# Fitting a helical minibinder to a DUF1697 protein

How can a small helical protein grip a surface that offers little bulky hydrocarbon? The target, a DUF1697 domain-containing protein from Hyphomicrobiales, presents a site of loops and helices where glycine, alanine and proline lie among polar and charged groups. A binder must cover the nonpolar patches while accommodating their polar neighbours.

Target sequence: MAAYVALIRAIGPVTHAKMKMAALRDACAAAGLDDVSTIGNTGNIILRSGLTLAAVRKLVQGAVDGFGLGPANEVFVVKPKDMAVVVTANPFPEVAAQRPHELGVCSFHKAPDWTPLEGWDGPELLAMVGAQLIVAYPKGISTTKLNIEKRLGARMTQRNWTVFAGLAGKGAALAKA

Starting binder, 63 residues: SKLIKKIRERIEFLAIIGDIDEMKKLLKRMEKLLKEYGNDKEVADFLKEKIKEFKEFFKDEDQ

The two are predicted to dock like this:
């Protein structure tokens, strides 16, 4: 049995109306995933399973698909230990301490080729830790000109530092139980 | 129609980036737009639906 954190891309008010977190928890449990909990309303799931990460991802995606959402609501699965590496690395510690909402962590299915980001000349600061991209948004995330998915040719889902670090801690606690 | 498209695109963008504060600002903007476009049934119906969805989303937030 291992702990996993599942992150659903692009969950907000419209998708929440179609998929309440309680119903999502029930669907994941019915799919055979254990100790399922959700954190917040934006599609953050903590669970246990004896299955591989790829199999867990497939089961969670199947549960999500059952609510009639679209391809934008892609599921990403991360191990708590890999999240802890990001949190410990803490590449922008002042931003993490003082403005954690301006600090995003992007999760990918696997580490993409980071090379296309090397030429980015905007105000954002970038750091890579494993399969995670950490972005500081000094002008705020909602006005960014950085299209991470388009530049990398890879889908991802992003959480701010507070949410990501909280999930890392809760996932680690579940892994010990 | 153009207004509806712009608001749909903004909603999708904010959901992708997960910016709760900007979603709250968009809710306030939609409430103002409903007053301005209240006589346009298509726009008003759309705005009422989105305002309801946003209010329920924030009401159900458990963290």
């Amino acid at each position: 049995m291992a702990a996993y954190v599942a992150l659903i891309r692009a969950i907000g008010p419209v998708t929440h109306a179609k998929m309440k977190m309680a119903a999502l928890r029930d669907a994941c449990a019915a799919a055979g995933l254990d100790d399922v909990s959700t954190i917040g309303n934006t599609g953050n799931i903590i669970l246990r399973s004896g299955l591989t990460l790829a199999a867990v991802r497939k089961l969670v995606q199947g549960a999500v698909d059952g609510f009639g959402l679209g391809p934008a609501n892609e599921v990403f699965v991360v191990k708590p230990k890999d999240m802890a590496v990001v949190v410990t690395a803490n590449p922008f510690p002042e931003v993490a301490a003082q403005r954690p909402h301006e600090l995003g962590v992007c999760s990918f299915h696997k580490a993409p080729d980071w090379t296309p980001l090397e030429g980015w000349d905007g105000p954002e600061l970038l750091a890579m830790v494993g399969a995670q991209l950490i972005v500081a948004y000094p002008k705020g995330i909602s006005t960014t000109k950085l299209n991470i998915e388009k530049r990398l040719g890879a889908r991802m889902t992003q959480r701010n530092w507070t949410v990501f670090a909280g999930l890392a801690g809760k996932g680690a606690a579940l892994a010990k139980a | 129609s153009k207004l509806i498209k712009k608001i749909r695109e903004r909603i999708e963008f904010l959901a992708i980036i997960g910016d709760i504060d900007e979603m709250k600002k968009l809710l306030k903007r939609m409430e103002k737009l409903l007053k301005e476009y209240g006589n346009d049934k298509e726009v008003a119906d759309f705005l009422k639906e989105k305002i309801k969805e946003f209010k329920e989303f924030f009401k159900d937030e458990d963290q």

All structures and binding effects here come from computer modelling, not from measurement. Each step alters the template, meaning the best design up to that point, and is compared with it. Substitutions are always in the binder, and residues of the target are marked as such.

## Step 1: alanine 15 to tryptophan and isoleucine 16 to tryptophan

What do adjacent indole rings do on helix 1?

Prediction: The pair is expected to hurt greatly. In the template, Ala15 rests on target Ala10 and Ile16 on target Arg9, but the variant cannot be placed reliably on the target. Crowding is a plausible cause, though neither tryptophan can be singled out.

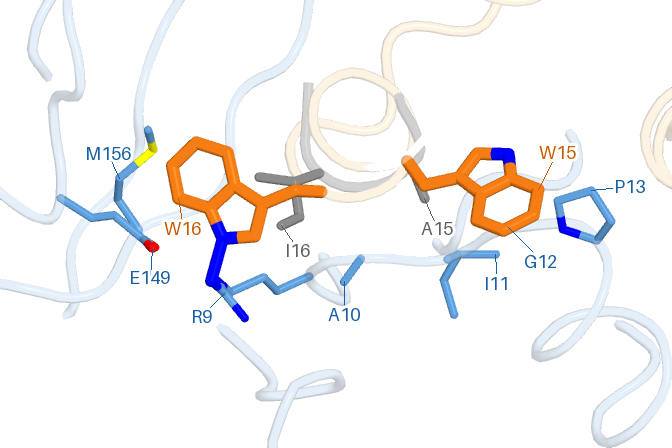
Alanine 15 and isoleucine 16 to tryptophan near target Arg9 and Ala10, with old side chains gray, new ones orange and target residues blue. In every panel, a dashed line is a polar contact in that particular model; the text counts only contacts that most of the models share.

## Step 2: methionine 23 to leucine and phenylalanine 57 to leucine

How does leucine serve at these positions in helices 2 and 3?

Prediction: Predicted binding is reduced. Leu23 still meets target Pro13, and Leu57 keeps the ring's partners, target Gly12, Pro13, His16 and Asn41. Despite some new contacts elsewhere, binder Asp60 loses its hydrogen bond to target His16, which may contribute.

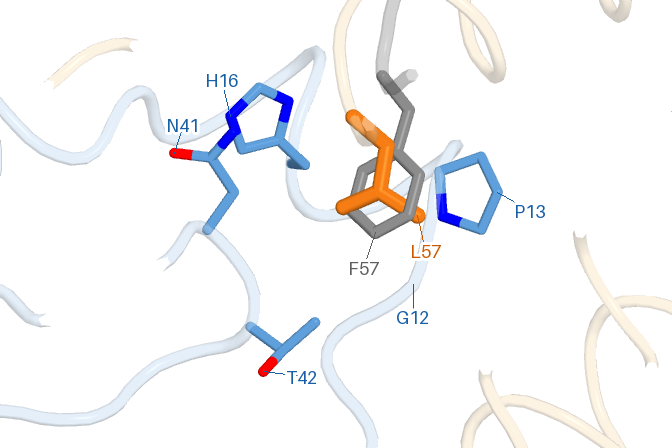
Phenylalanine 57 to leucine, with target Gly12, Pro13, His16 and Asn41.

## Step 3: glutamate 53 to glutamine and glutamate 61 to tyrosine

What follows when helix 3 gives up these negative charges?

Prediction: The variant scores above the template and replaces it. Gln53 lies against target Ala17, as the glutamate did. Tyr61 settles against target Asn41, which Glu61 only grazed. A ring covering the amide and a neutral group beside alanine both make chemical sense, but their contributions cannot be separated.

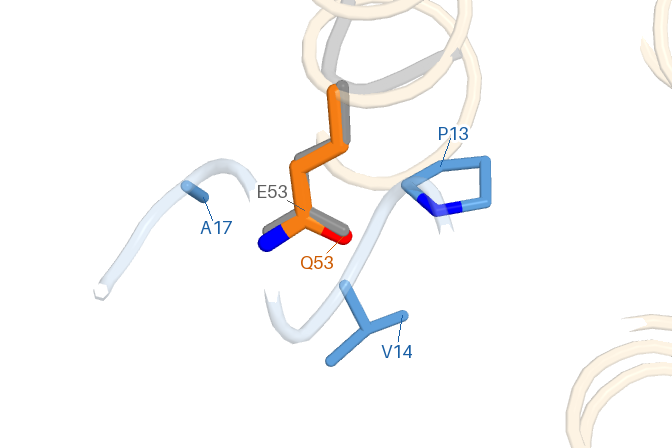
Glutamate 53 to glutamine, with target Pro13, Val14 and Ala17.

## Step 4: phenylalanine 57 to leucine

How does this substitution fare alone?

Prediction: It is predicted to be very harmful. Leu57 keeps the backbone hydrogen bond to target Asn41 but misses target Thr42, which Phe57 reaches in this template. Binder Phe13 and Ile17 also leave target Ser142, and Met23 leaves target Pro13. The flat ring may help seat the whole binder.

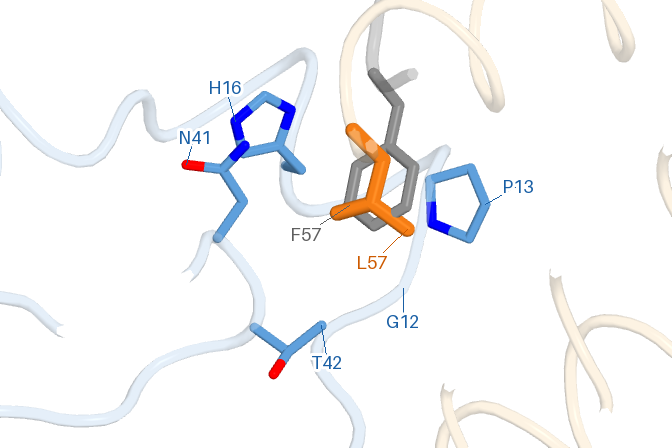
Phenylalanine 57 to leucine, with target Pro13, His16, Asn41 and Thr42.

## Step 5: glutamine 53 to tyrosine and tyrosine 61 to leucine

Does it matter where helix 3 carries its tyrosine?

Prediction: Predicted binding is essentially unchanged, so the template stays. Tyr53 extends beyond target Ala17 to target Pro13 and Val14, while Leu61 maintains contact with target Asn41. Either both positions are tolerant, or a gain at one offsets a loss at the other.

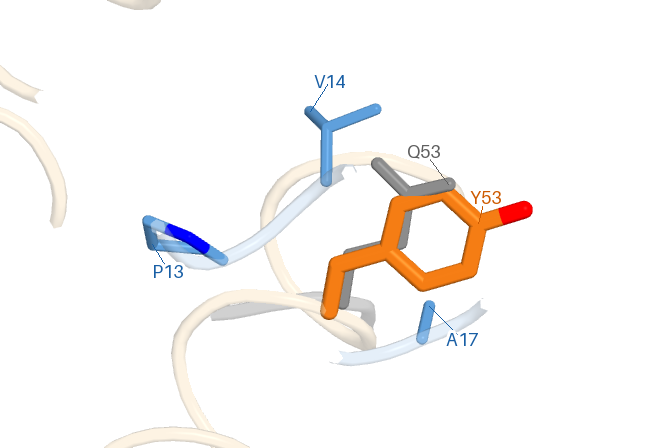
Glutamine 53 to tyrosine, with target Pro13, Val14 and Ala17.

## Step 6: isoleucine 11 to leucine and lysine 50 to glutamine

What comes of moving a methyl branch and removing a positive charge?

Prediction: The result scores far below the template. Both original residues only brush target Val14. Gln50 still does, Leu11 makes no lasting contact, and binder Ile17 loses target Ser142. These modest shifts explain the large drop poorly; the binder's own packing may be affected.

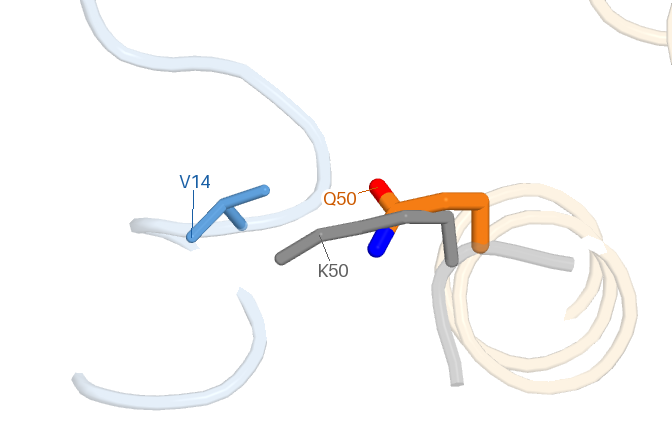
Lysine 50 to glutamine, with target Val14.

## Step 7: glutamate 56 to aspartate and phenylalanine 57 to leucine

What is the effect of shrinking these neighbours in helix 3?

Prediction: Predicted binding is sharply reduced. Glu56 reaches target Lys20, a complementary charge, whereas the shorter Asp56 merely skims target His16. Leu57 loses side-chain packing with target Gly12, Asn41 and Thr42. Since Leu57 alone is already costly in the model, the aspartate's share is unknown.

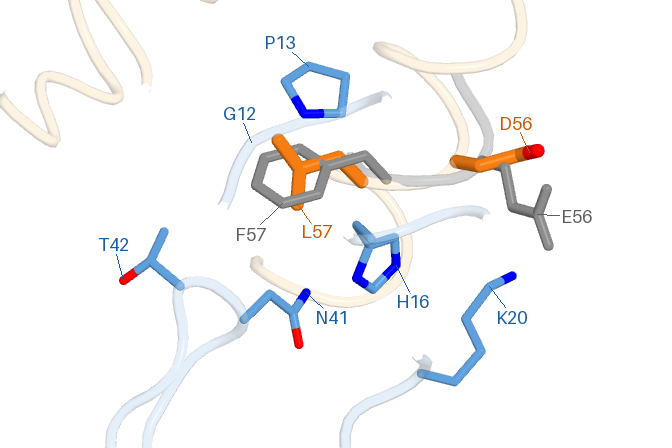
Glutamate 56 to aspartate and phenylalanine 57 to leucine, with target Pro13, His16, Lys20 and Asn41.

## Step 8: phenylalanine 57 to tyrosine

What does a hydroxyl on this ring do?

Prediction: It is predicted to be harmless, with no clear gain, and is not kept. Tyr57 covers target Gly12, Pro13, His16 and Asn41 and adds a hydrogen bond to that asparagine's backbone, while binder Gln53 leaves target Ala17. Like leucine, tyrosine misses target Thr42, although binder Ile20 now reaches it. Aromatic shape probably matters more here than direct contact with the threonine.

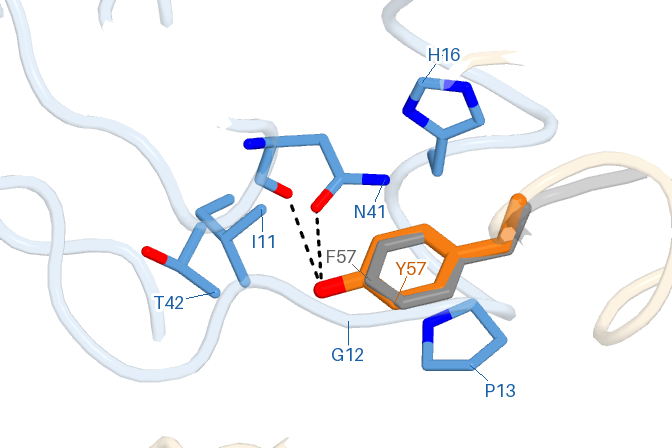
Phenylalanine 57 to tyrosine, with target Gly12, Pro13, His16 and Asn41.

## Step 9: lysine 50 to leucine and phenylalanine 54 to leucine

How do these leucines, a turn apart, suit helix 3?

Prediction: Together they are expected to hurt badly. Leu50 stays at the margin of target Val14, like the lysine, and Leu54 takes the ring's place on target Pro13. Binder Ile11 and Gln53 also come to touch that proline, so lost partners do not explain the result.

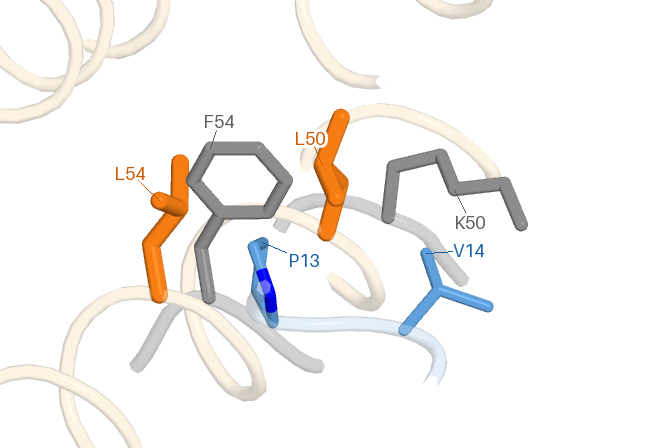
Lysine 50 and phenylalanine 54 to leucine, with target Pro13 and Val14.

## Step 10: isoleucine 11 to threonine

What happens with a smaller, polar branched residue in helix 1?

Prediction: Threonine scores below the template. Like isoleucine, it only grazes target Val14, and binder Gln53 gains contact with target Pro13. The interface offers no clear reason; isoleucine's size and shape may support the binder's fold.

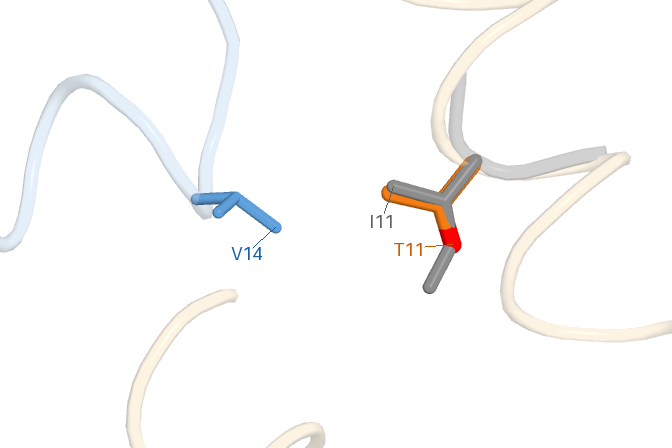
Isoleucine 11 to threonine, with target Val14.

## Step 11: phenylalanine 13 to isoleucine and aspartate 60 to leucine

What if aliphatic side chains replace a ring and an acid?

Prediction: The design scores about level with the template, which is retained. Position 13 loses target Ser142, position 60 loses its hydrogen bond to target His16, and binder Ile17 leaves target Ile141 and Ser142. New contacts may compensate: binder Ile11 and Lys50 meet target Val14, and binder Asp19 meets target Ser142.

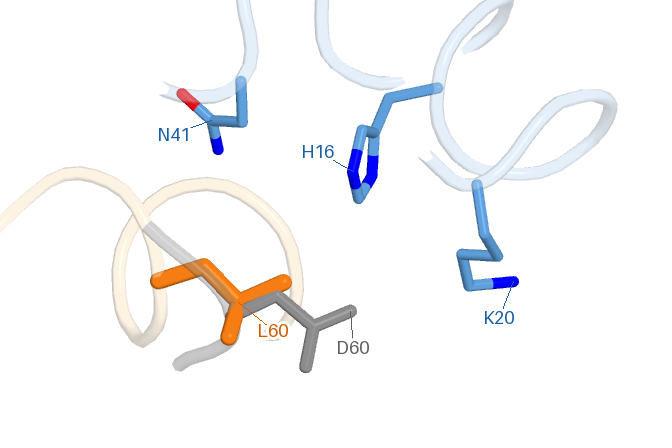
Aspartate 60 to leucine, with target His16, Lys20 and Asn41.

## Step 12: aspartate 60 to glutamine

How does a longer, neutral amide compare with the carboxylate?

Prediction: Glutamine is expected to hurt. Asp60 lies against target His16 and hydrogen-bonds to it, whereas Gln60 has no persistent partner on the target. That loss may matter when nothing offsets it, though step 11 suggests the bond is not indispensable.

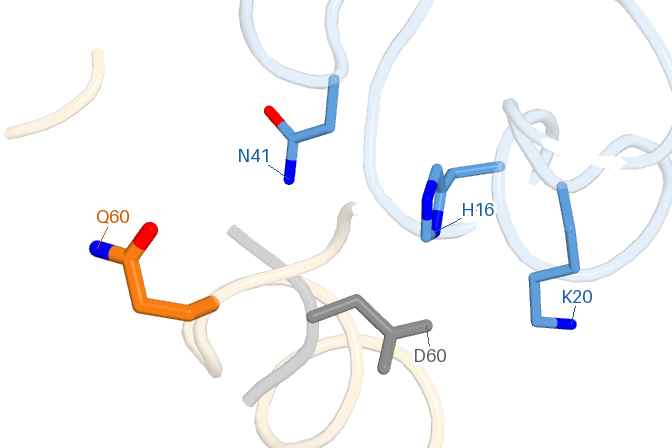
Aspartate 60 to glutamine, with target His16, Lys20 and Asn41.

## Step 13: phenylalanine 54 to glutamate

What does an acid do in place of this ring?

Prediction: Predicted binding is greatly reduced. Glu54 still touches target Pro13, and binder Gln53 joins it. Proline's nonpolar ring lies well against an aromatic face but cannot repay a carboxylate for shedding water, which may account for part of the loss.

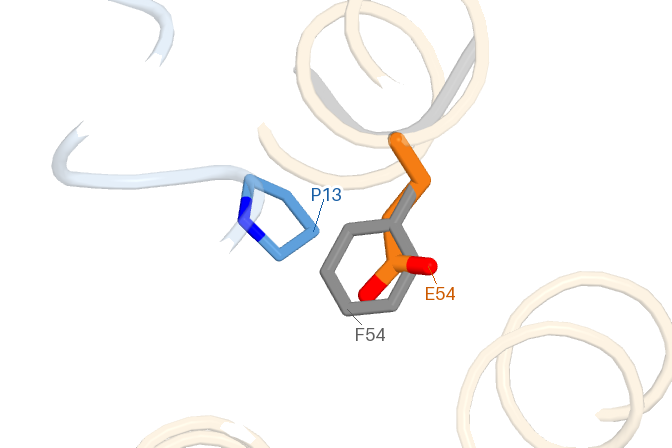
Phenylalanine 54 to glutamate, with target Pro13.

## Step 14: phenylalanine 54 to leucine

How does a nonpolar replacement fare at the same position?

Prediction: Leucine scores far below the template. Contact with target Pro13 persists, and binder Ile11 gains it too. Since glutamate and leucine both fare so poorly, the position seems to need an aromatic ring's size and flatness. This substitution alone could account for step 9.

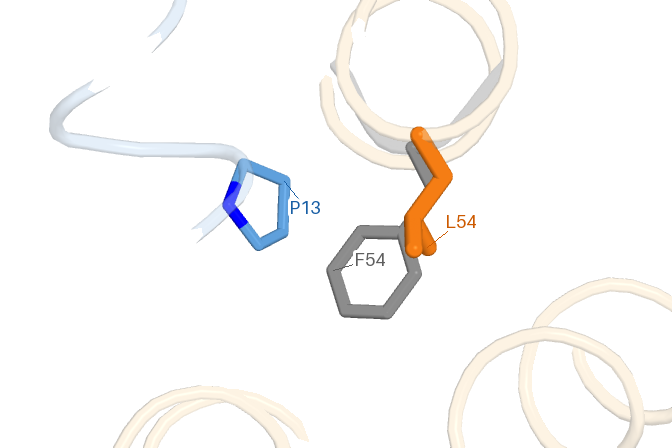
Phenylalanine 54 to leucine, with target Pro13.

## Step 15: alanine 15 to isoleucine and glutamine 53 to isoleucine

What follows from adding branched hydrocarbon to helices 1 and 3?

Prediction: The combination is predicted to be strongly harmful. Ile15 stays on target Ala10, Ile53 shifts from target Ala17 to target Pro13, and binder Ile17 gains a backbone hydrogen bond to target Gln158. Crowding at position 15 or isoleucine's modest helix propensity could be responsible, but neither substitution is tested alone.

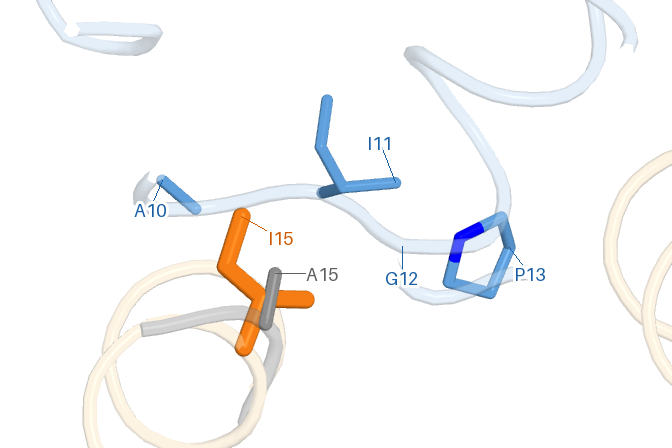
Alanine 15 to isoleucine, with target Ala10, Ile11, Gly12 and Pro13.

## Step 16: isoleucine 16 to phenylalanine

What does a benzene ring do at this spot in helix 1?

Prediction: Phenylalanine is expected to help, and this design becomes the template. Phe16 keeps isoleucine's contact with target Arg9 and extends to target Glu149, while binder Lys50 closes on target Val14. The broader side chain probably covers more surface, and aromatic faces can pair well with arginine's guanidinium group.

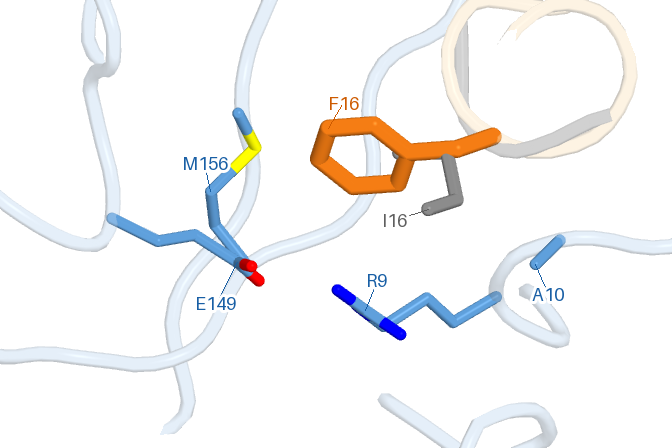
Isoleucine 16 to phenylalanine, with target Arg9, Ala10, Glu149 and Met156.

## Step 17: alanine 15 to glutamine and phenylalanine 54 to leucine

What results from enlarging one side chain while trimming another?

Prediction: Predicted binding is much reduced. Gln15 trades target Ala10 for target Gly12, Pro13 and Val14, hydrogen-bonding to the valine's backbone. Leu54 remains on target Pro13, but binder Lys50 loses target Val14. Given step 14, Leu54 is the likely cause, leaving glutamine's own effect uncertain.

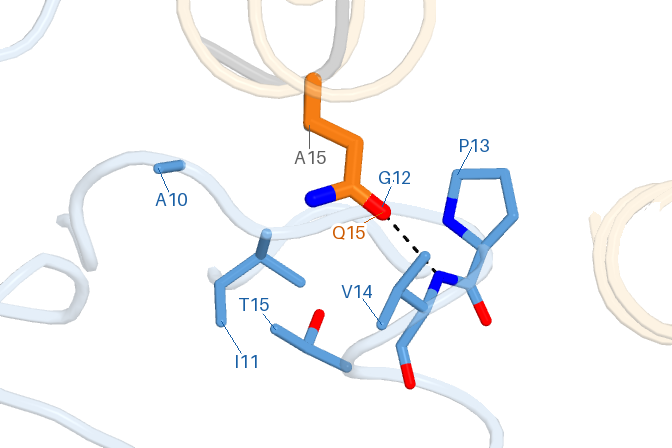
Alanine 15 to glutamine, with target Ala10, Gly12, Pro13 and Val14.

## What this target wants from a binder

The best design comes from step 16 and carries Phe16, Gln53 and Tyr61. Its modelled interface is confident, and its predicted binding is far better than that of the starting binder.

Final sequence: SKLIKKIRERIEFLAFIGDIDEMKKLLKRMEKLLKEYGNDKEVADFLKEKIKQFKEFFKDYDQ

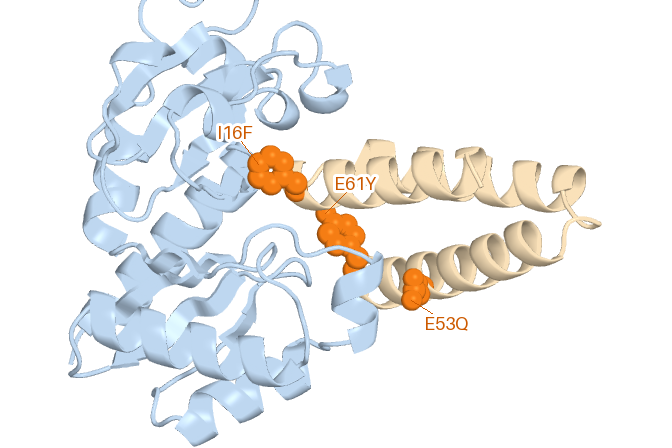
The final complex, with the target pale blue, the binder pale orange and side chains that differ from the start as orange spheres.

The predictions favor aromatic rings at the centre of the interface: Phe54 on target Pro13, and phenylalanine or tyrosine at 57 across target Gly12, Pro13, His16 and Asn41. They also favor Phe16 against target Arg9 and Glu149.

Around these, the favored design has neutral residues at 53 and 61, supported only as a pair, and Asp60 hydrogen-bonded to target His16. Keeping Ile11 and Ala15 looks prudent, although larger residues at 15 are tested only alongside other substitutions.

The predictions argue against leucine at 54 or 57, glutamate at 54, threonine at 11, glutamine at 60 and paired tryptophans at 15 and 16. A replacement can touch the same target residues and still score far lower, so side-chain shape deserves as much attention as contact.